# A nanobody against an RxLR effector of Phytophthora parasitica

## The starting design

The target was an RxLR effector protein from the plant pathogen Phytophthora parasitica, and the binder was a nanobody.

Target sequence: MSKILRDLDDADEILSLYERFKPQLKALFPDFEDGMDVVRFTQMAQNAHVKEDQKLLAISAYTKYWFTKHPEVRV

Starting nanobody: QVQLQESGGGLVEAGGSLRLSCLGSGLYSSFPLVGWFRQAPGKEREFVASIWWVDGDTNYADSVKGRFTISRDNAKNTVYLQMSSLKPEDTAVYYCAGYSPLIGTVWGQGTQVTVSS

This is the structural model for those sequences.
């Protein structure tokens, strides 16, 4: 089940990138809050008035960050 | 309803090449993470490769490193698996899978790859 999410070995790089992109997430999604659950983030992003490409980018980035930060919740 | 459709499978000689395609359609058809899995007769389904939409970061099973390449065409919502230097042990049904936090993992129907010696 969790096999598709394997090999997140570069956690420090992923977490550093997240910190750099946090202000952009807040600018794109005014309801964004640091530490949001990934399901809530995804629902928020999909309902936003944002271009579809930007939604997918944000959802993909946040999903990668979330499972890097919370490896125990994968599955 | 979300669907993933694989194509490009077939019969190929050992040492040959094939390119598999995975096309997404329907609601939530664009996935943050897409991968390929395979299942040979009598074996468990195994991971082959994956790619992140956000940065194109890829991962491969040790058994295919250097021979297979996963890639993505965002404009076409399509993920590819370029297979080279094929061996009889690569014979399997290949499945595309997409992951989204809202819906979990979605699987395609599979495409048969047969490598003759």
């Amino acid at each position: 089940m969790s096999k598709i999410l394997r090999d997140l070995d570069d956690a420090d790089e992923i977490l550093s990138l997240y910190e750099r992109f946090k202000p952009q997430l807040k600018a794109l999604f005014p309801d964004f809050e640091d530490g949001m659950d990934v399901v809530r983030f995804t629902q928020m992003a999909q309902n936003a008035h944002v271009k579809e490409d930007q939604k997918l980018l944000a959802i993909s980035a946040y999903t990668k960050y979330w499972f890097t930060k919370h490896p125990e919740v994968r599955v | 309803q979300v669907q993933l459709q694989e194509s490009g499978g077939g019969l190929v000689e050992a040492g040959g090449s094939l390119r598999l395609s995975c096309l997404g359609s329907g609601l939530y058809s664009s996935f943050p993470l897409v991968g390929w899995f395979r299942q040979a007769p009598g074996k468990e389904r195994e991971f082959v490769a994956s790619i992140w939409w956000v940065d194109g970061d890829t991962n491969y099973a040790d058994s295919v490193k250097g021979r297979f390449t996963i890639s993505r065409d965002n404009a076409k919502n399509t993920v590819y698996l370029q297979m080279s230097s094929l061996k009889p042990e690569d014979t399997a049904v290949y499945y595309c899978a997409g992951y989204s936090p809202l819906i979990g993992t979605v699987w395609g129907q599979g495409t048969q790859v047969t490598v003759s010696s």

Every structure and every effect on binding described here was computed, with no experiment behind it. Residues are numbered sequentially along each chain, not by an antibody scheme, and all swaps were in the nanobody.

The starting design set its three CDR loops against the target's helices. In CDR1, Tyr28 lay against target Gln46, Ser30 against target Leu56, and Pro32 against target Leu56 and Ser60. In CDR2, Trp52, Trp53 and Val54 covered the target surface from Leu56 to Lys64, while Asp55 and Asp57 formed salt bridges with that lysine. In CDR3, Tyr99 met target Thr63 and Phe67, and Pro101 and Leu102 sat around target Thr42.

## The loops over the target's helices

Round 1 combined Ser50Val, Trp53Glu and Asp55Glu, and the variant was predicted to bind more weakly than the start. It could not be placed reliably on the target. Trp53 had rested on target Leu56 and Leu57, a greasy patch that is a poor home for a carboxylate. Glu55 kept the charge that had paired with target Lys64 but lengthened the side chain, and Ser50 had made no lasting contact. Any of these CDR2 swaps could have contributed.

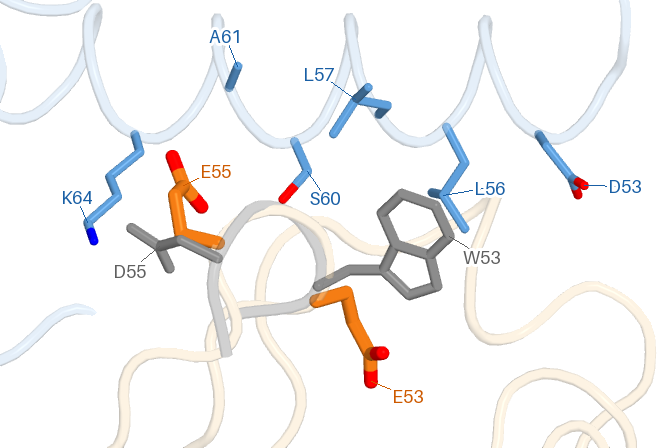
Trp53Glu and Asp55Glu laid onto the earlier pose near target Leu56, Leu57 and Lys64, with old side chains gray, new ones orange and target residues blue. The close-ups each come from a single predicted structure, whose polar contacts are dashed; the text counts only contacts that most of the models share.

Round 2 tried Val34Leu, Pro101Ile and Thr105Ser, which together weakened predicted binding. The binding mode became uncertain. Only Pro101 had been in steady contact, fitting against target Val38, Thr42 and Thr63. Isoleucine is also nonpolar, but it lacks the ring that restrains the backbone, so the CDR3 tip may have changed shape. The other swaps were not ruled out.

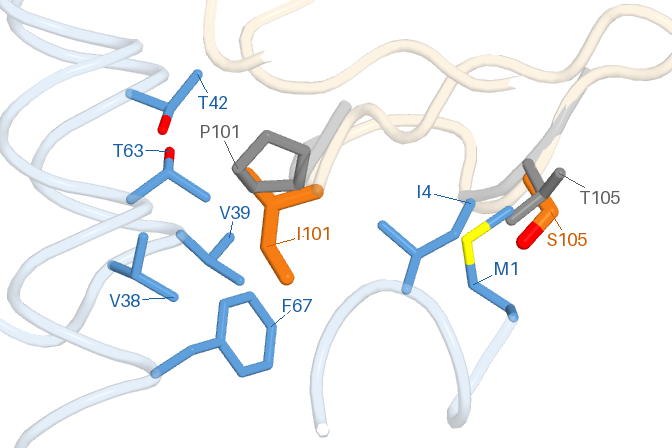
Pro101Ile and Thr105Ser, with target Ile4, Val38, Thr42 and Thr63.

In round 3, Pro101Glu alone was predicted to bind more weakly, again without a dependable pose. The swap put a charge where proline had met the methyl groups of target valine and threonines. Together with round 2, this suggested that the site favored a compact, uncharged ring.

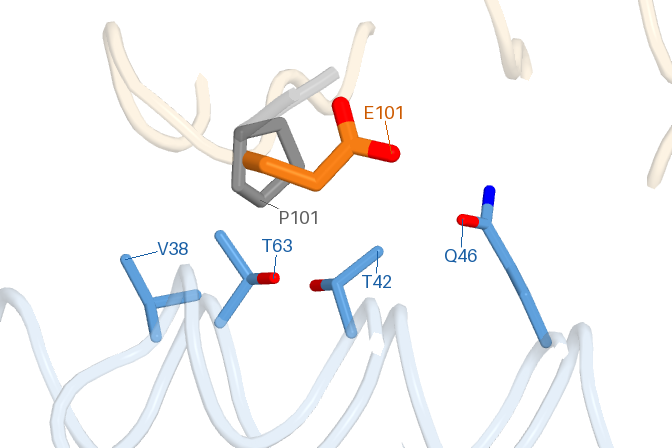
Pro101Glu among target Val38, Thr42, Gln46 and Thr63.

Leu33Gly, in round 4, also gave weaker predicted binding. No clear pose emerged, although Leu33 had made no steady contact with the target, so lost contacts did not explain it. Glycine may have left CDR1 too flexible. The starting design remained the best design so far.

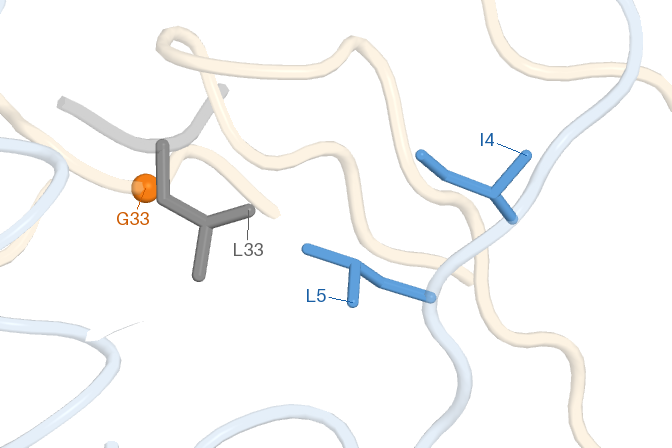
Leu33Gly near target Ile4 and Leu5.

## Around target Leu56 and Ser60

Round 5 paired Tyr28Thr with Trp53Met and left predicted binding about the same. Thr28 lost the tyrosine's contact with target Gln46. Met53 only grazed target Ser60, where tryptophan had covered target Leu56 and Leu57. Neither aromatic contact seemed essential, though opposing effects could have cancelled. The pair was not kept.

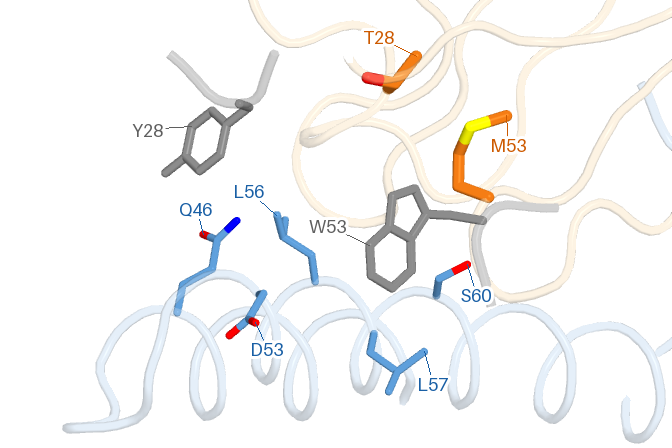
Tyr28Thr and Trp53Met, with target Gln46, Leu56, Leu57 and Ser60.

Round 6 introduced Pro32Val and Ala97Met, and this design was predicted to bind far more tightly. The nanobody shifted on the target. Pro32 had touched target Leu56 and Ser60, with a backbone hydrogen bond to the serine, whereas Val32 nestled against target Ser60 and Thr63. Met97, in CDR3, just reached target Val75, where alanine had made no steady contact.

The shift drew in the target's N-terminal tail. Framework Phe47 now lay against target Lys3 and Ile4, and Asn59 of CDR2 hydrogen-bonded to the backbone of that isoleucine. Meanwhile Trp53 left target Leu56 and Leu57, and Val54 left target Ala61. Engaging the tail plausibly outweighed those losses, but neither swap was tested alone. Both were carried forward.

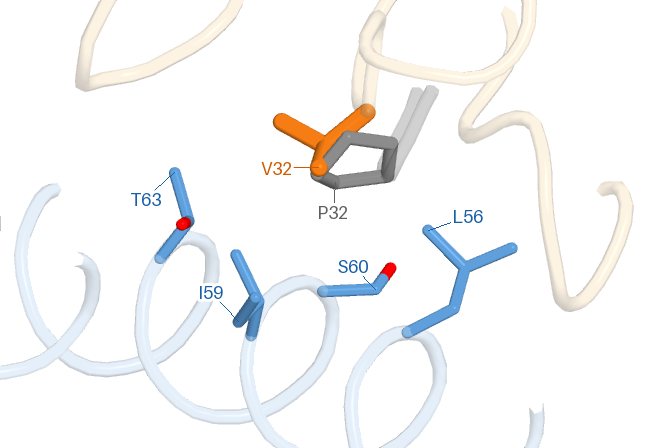
Pro32Val beside target Leu56, Ile59, Ser60 and Thr63.

With Trp53Met on its own in round 7, the nanobody was predicted to bind more tightly than the best design so far. Neither side chain held a contact with the target in this pose, so the effect was presumably indirect. Elsewhere, Pro101 gained target Val39 and Asn59 lost its hydrogen bond to the tail, which offered no clear explanation. Met53 was kept.

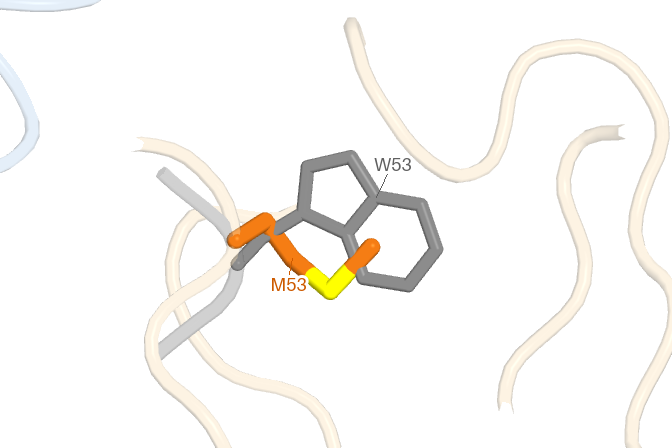
Trp53Met, with no target residue close enough to be drawn.

## The target's two ends

Round 8 made Leu33Ile, Asn59Asp and Thr105Leu, with essentially no change in predicted binding. Position 33 moved from target Ile4 to Leu5. Asn59 had lain against target Asp7, while Asp59 only brushed target Lys3 and Arg6. Leu105 settled against target Val75, which threonine had only skimmed, and Ser29 picked up target Leu56. The contacts were rearranged without evident net benefit, and the round 7 design stayed.

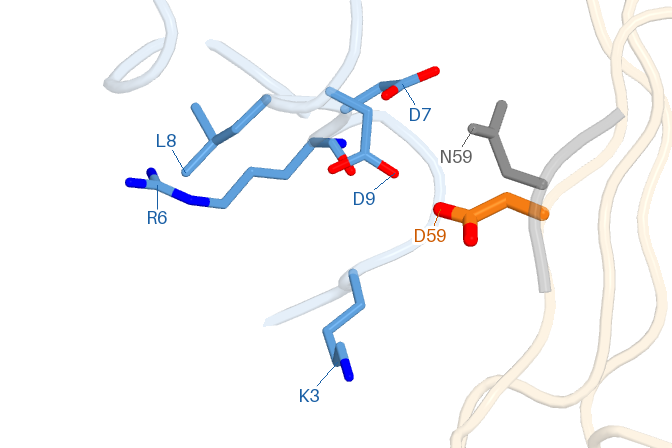
Asn59Asp near target Lys3, Arg6, Asp7 and Asp9.

Round 9 took Thr105Leu alone, and the variant was predicted to bind far more weakly. The slight touch on target Val75 gave way to an unresolved pose. Since the same leucine had been tolerated in round 8, its effect apparently depended on the other residues present.

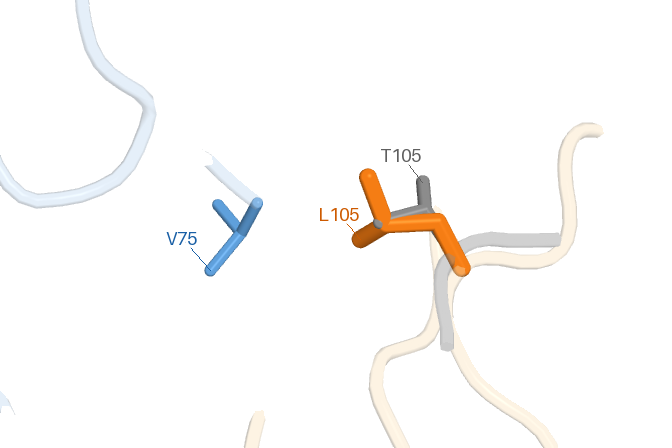
Thr105Leu laid onto the earlier pose beside target Val75.

In round 10, Asn59Asp, Met97Ala and Thr105Leu together tightened predicted binding. Met97 had been lying against target Ile4. The restored alanine hardly reached that residue, and Leu105 took over the contact, so shrinking position 97 may have made room for leucine on this hydrophobic spot. Framework Phe37 gained target Ser2 and Phe47 gained target Arg6, while Pro101 lost target Val39. Asp59 sat near the like charge of target Asp7, a possible cost. All three swaps entered the best design so far.

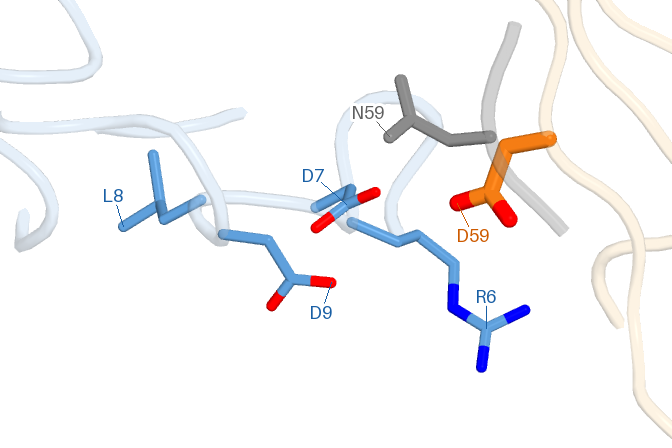
Asn59Asp alongside target Arg6, Asp7, Leu8 and Asp9.

Leu33Ile, the only swap of round 11, was predicted to bind more tightly still and was kept. Both side chains lay against target Ile4 and Leu5, and Phe47 actually lost target Ile4, so the contacts did not account for the gain. The β-branched isoleucine may have fitted the tail better or steadied the end of CDR1. This design differed from the round 8 variant only in having alanine for Met97, so the predictions favored the smaller residue there in this setting.

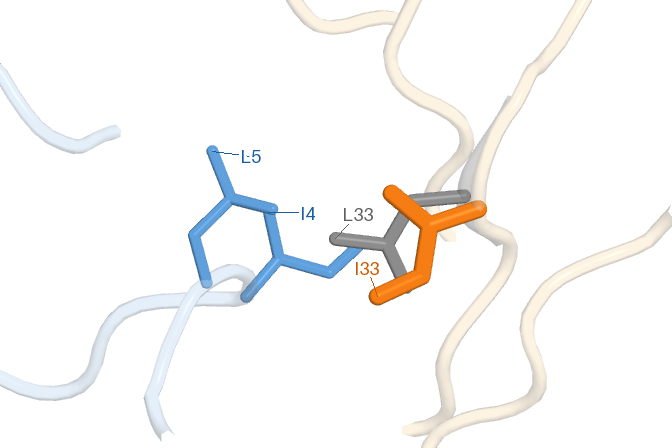
Leu33Ile against target Ile4 and Leu5.

## Between the tail and the helices

Round 12 tested Tyr99Val, and predicted binding became much weaker. The CDR3 tyrosine had spanned target Leu5, Phe67 and Val75, linking the tail, a helix and the C-terminal end. With valine, the complex had no well-defined arrangement. A short side chain probably could not fill the space that the ring had occupied.

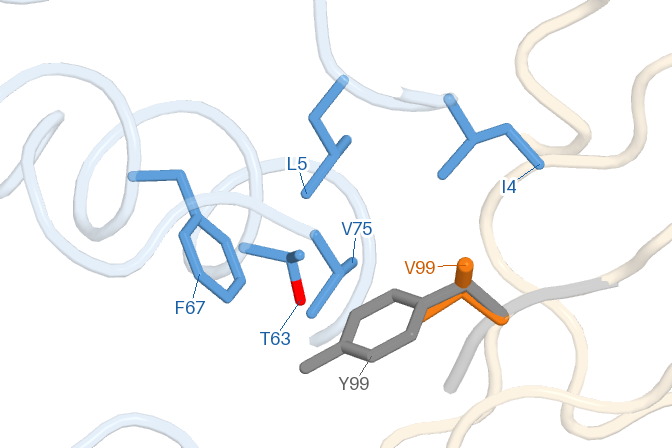
Tyr99Val laid onto the earlier pose among target Leu5, Thr63, Phe67 and Val75.

Val34Phe followed in round 13 and was predicted to bind far more weakly. Like valine, phenylalanine made only glancing contact with target Ile4, but Tyr28 and Val54 both lost target Leu56. This position usually points into the nanobody's core, so the extra bulk may have displaced the loops.

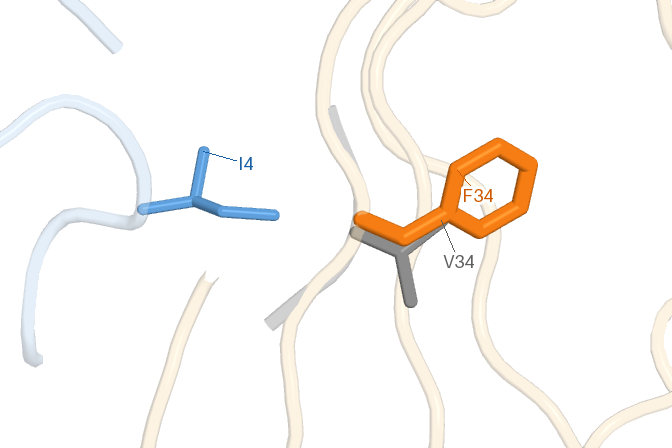
Val34Phe near target Ile4.

For Trp52Tyr, in round 14, the prediction was much weaker binding, with no trustworthy pose. The CDR2 tryptophan had lain across target Leu5, Thr63 and Lys64. Tyrosine is aromatic too, but its smaller ring and polar hydroxyl probably could not cover the same surface between tail and helix.

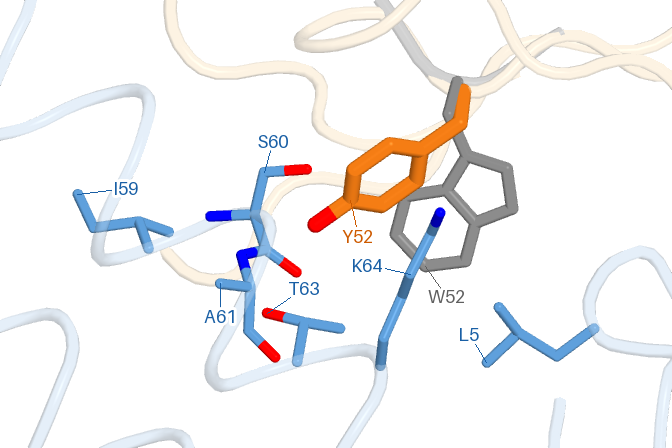
Trp52Tyr laid onto the earlier pose, with target Leu5, Ser60, Thr63 and Lys64.

Round 15 changed CDR1 with Tyr28His, Val32Leu and Val34Thr, and the result was predicted to bind more weakly. Tyr28, by now resting on target Leu56, became a histidine with no lasting contact. Leu32 kept valine's partners, target Ile59, Ser60 and Thr63, and Thr34 still only grazed target Ile4. The lost hold on target Leu56 was the visible change, though the other swaps may have shared the cost.

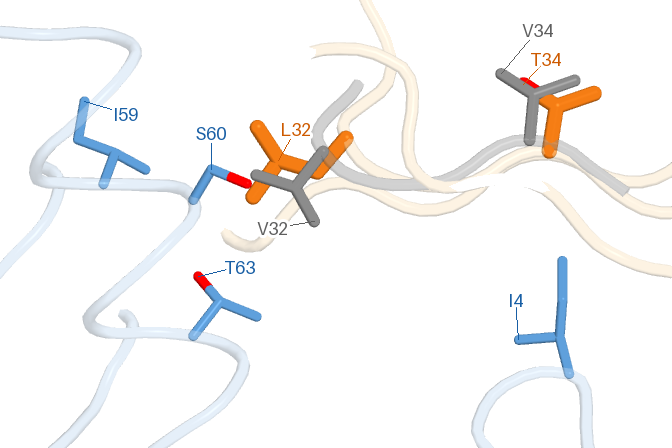
Val32Leu and Val34Thr, with target Ile4, Ile59, Ser60 and Thr63.

In round 16, Asp59Met, Pro101Arg and Leu102Val gave far weaker predicted binding and no settled pose. Asp59 had by then formed a salt bridge with target Arg6, which methionine cannot make. Arginine brought length and charge to the proline's site on target Val38 and Thr42, and valine shortened the side chain that had met target Thr42 and Gln43. Their separate effects remained unknown.

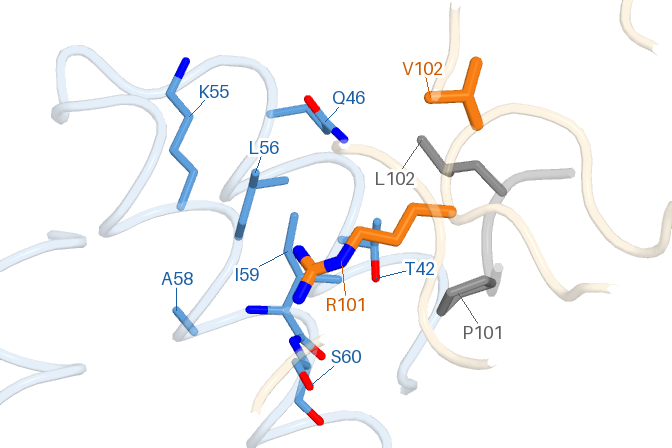
Pro101Arg and Leu102Val laid onto the earlier pose near target Thr42, Gln46 and Ile59.

## The whole interface

The round 11 design was the best overall. It carried Pro32Val, Leu33Ile, Trp53Met, Asn59Asp and Thr105Leu, had a confidently modelled interface, and was predicted to bind far more tightly than the start.

Final nanobody: QVQLQESGGGLVEAGGSLRLSCLGSGLYSSFVIVGWFRQAPGKEREFVASIWMVDGDTDYADSVKGRFTISRDNAKNTVYLQMSSLKPEDTAVYYCAGYSPLIGLVWGQGTQVTVSS

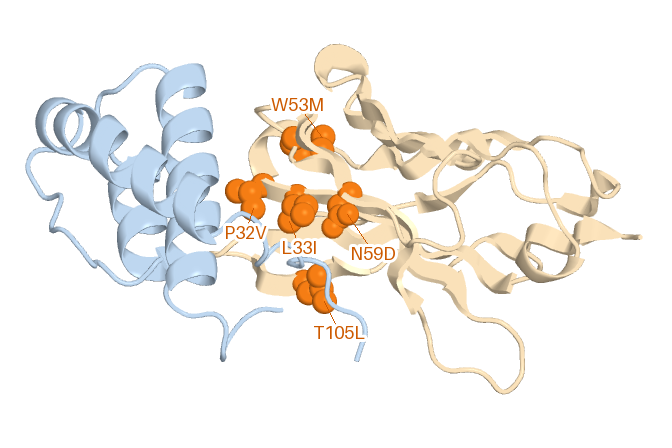
The whole final complex, with the target pale blue, the nanobody pale orange and the side chains that differ from the start as orange spheres.

The predictions favored a binder that held the target's helices and its N-terminal tail together. Large aromatics, Trp52 and Tyr99, joined target Leu5 to the helical surface at Thr63, Lys64 and Phe67. Along the tail, aliphatic Ile33 and Leu105 covered target Ile4, with a small Ala97 nearby. Framework Phe37, Arg45 and Phe47 lined the same stretch, the latter two making backbone hydrogen bonds with target Ser2.

On the helices, the favored design used compact nonpolar Val32 and Val54 around target Ser60, Tyr28 on target Leu56, and Pro101 and Leu102 around target Thr42. Its aspartates faced positive charges, Asp55 and Asp57 at target Lys64 and Asp59 at target Arg6. The predictions argued against smaller side chains at binder positions 52 and 99, charge in place of Pro101, glycine at 33, a bulky ring at 34, and adding Leu105 alone while Met97 remained.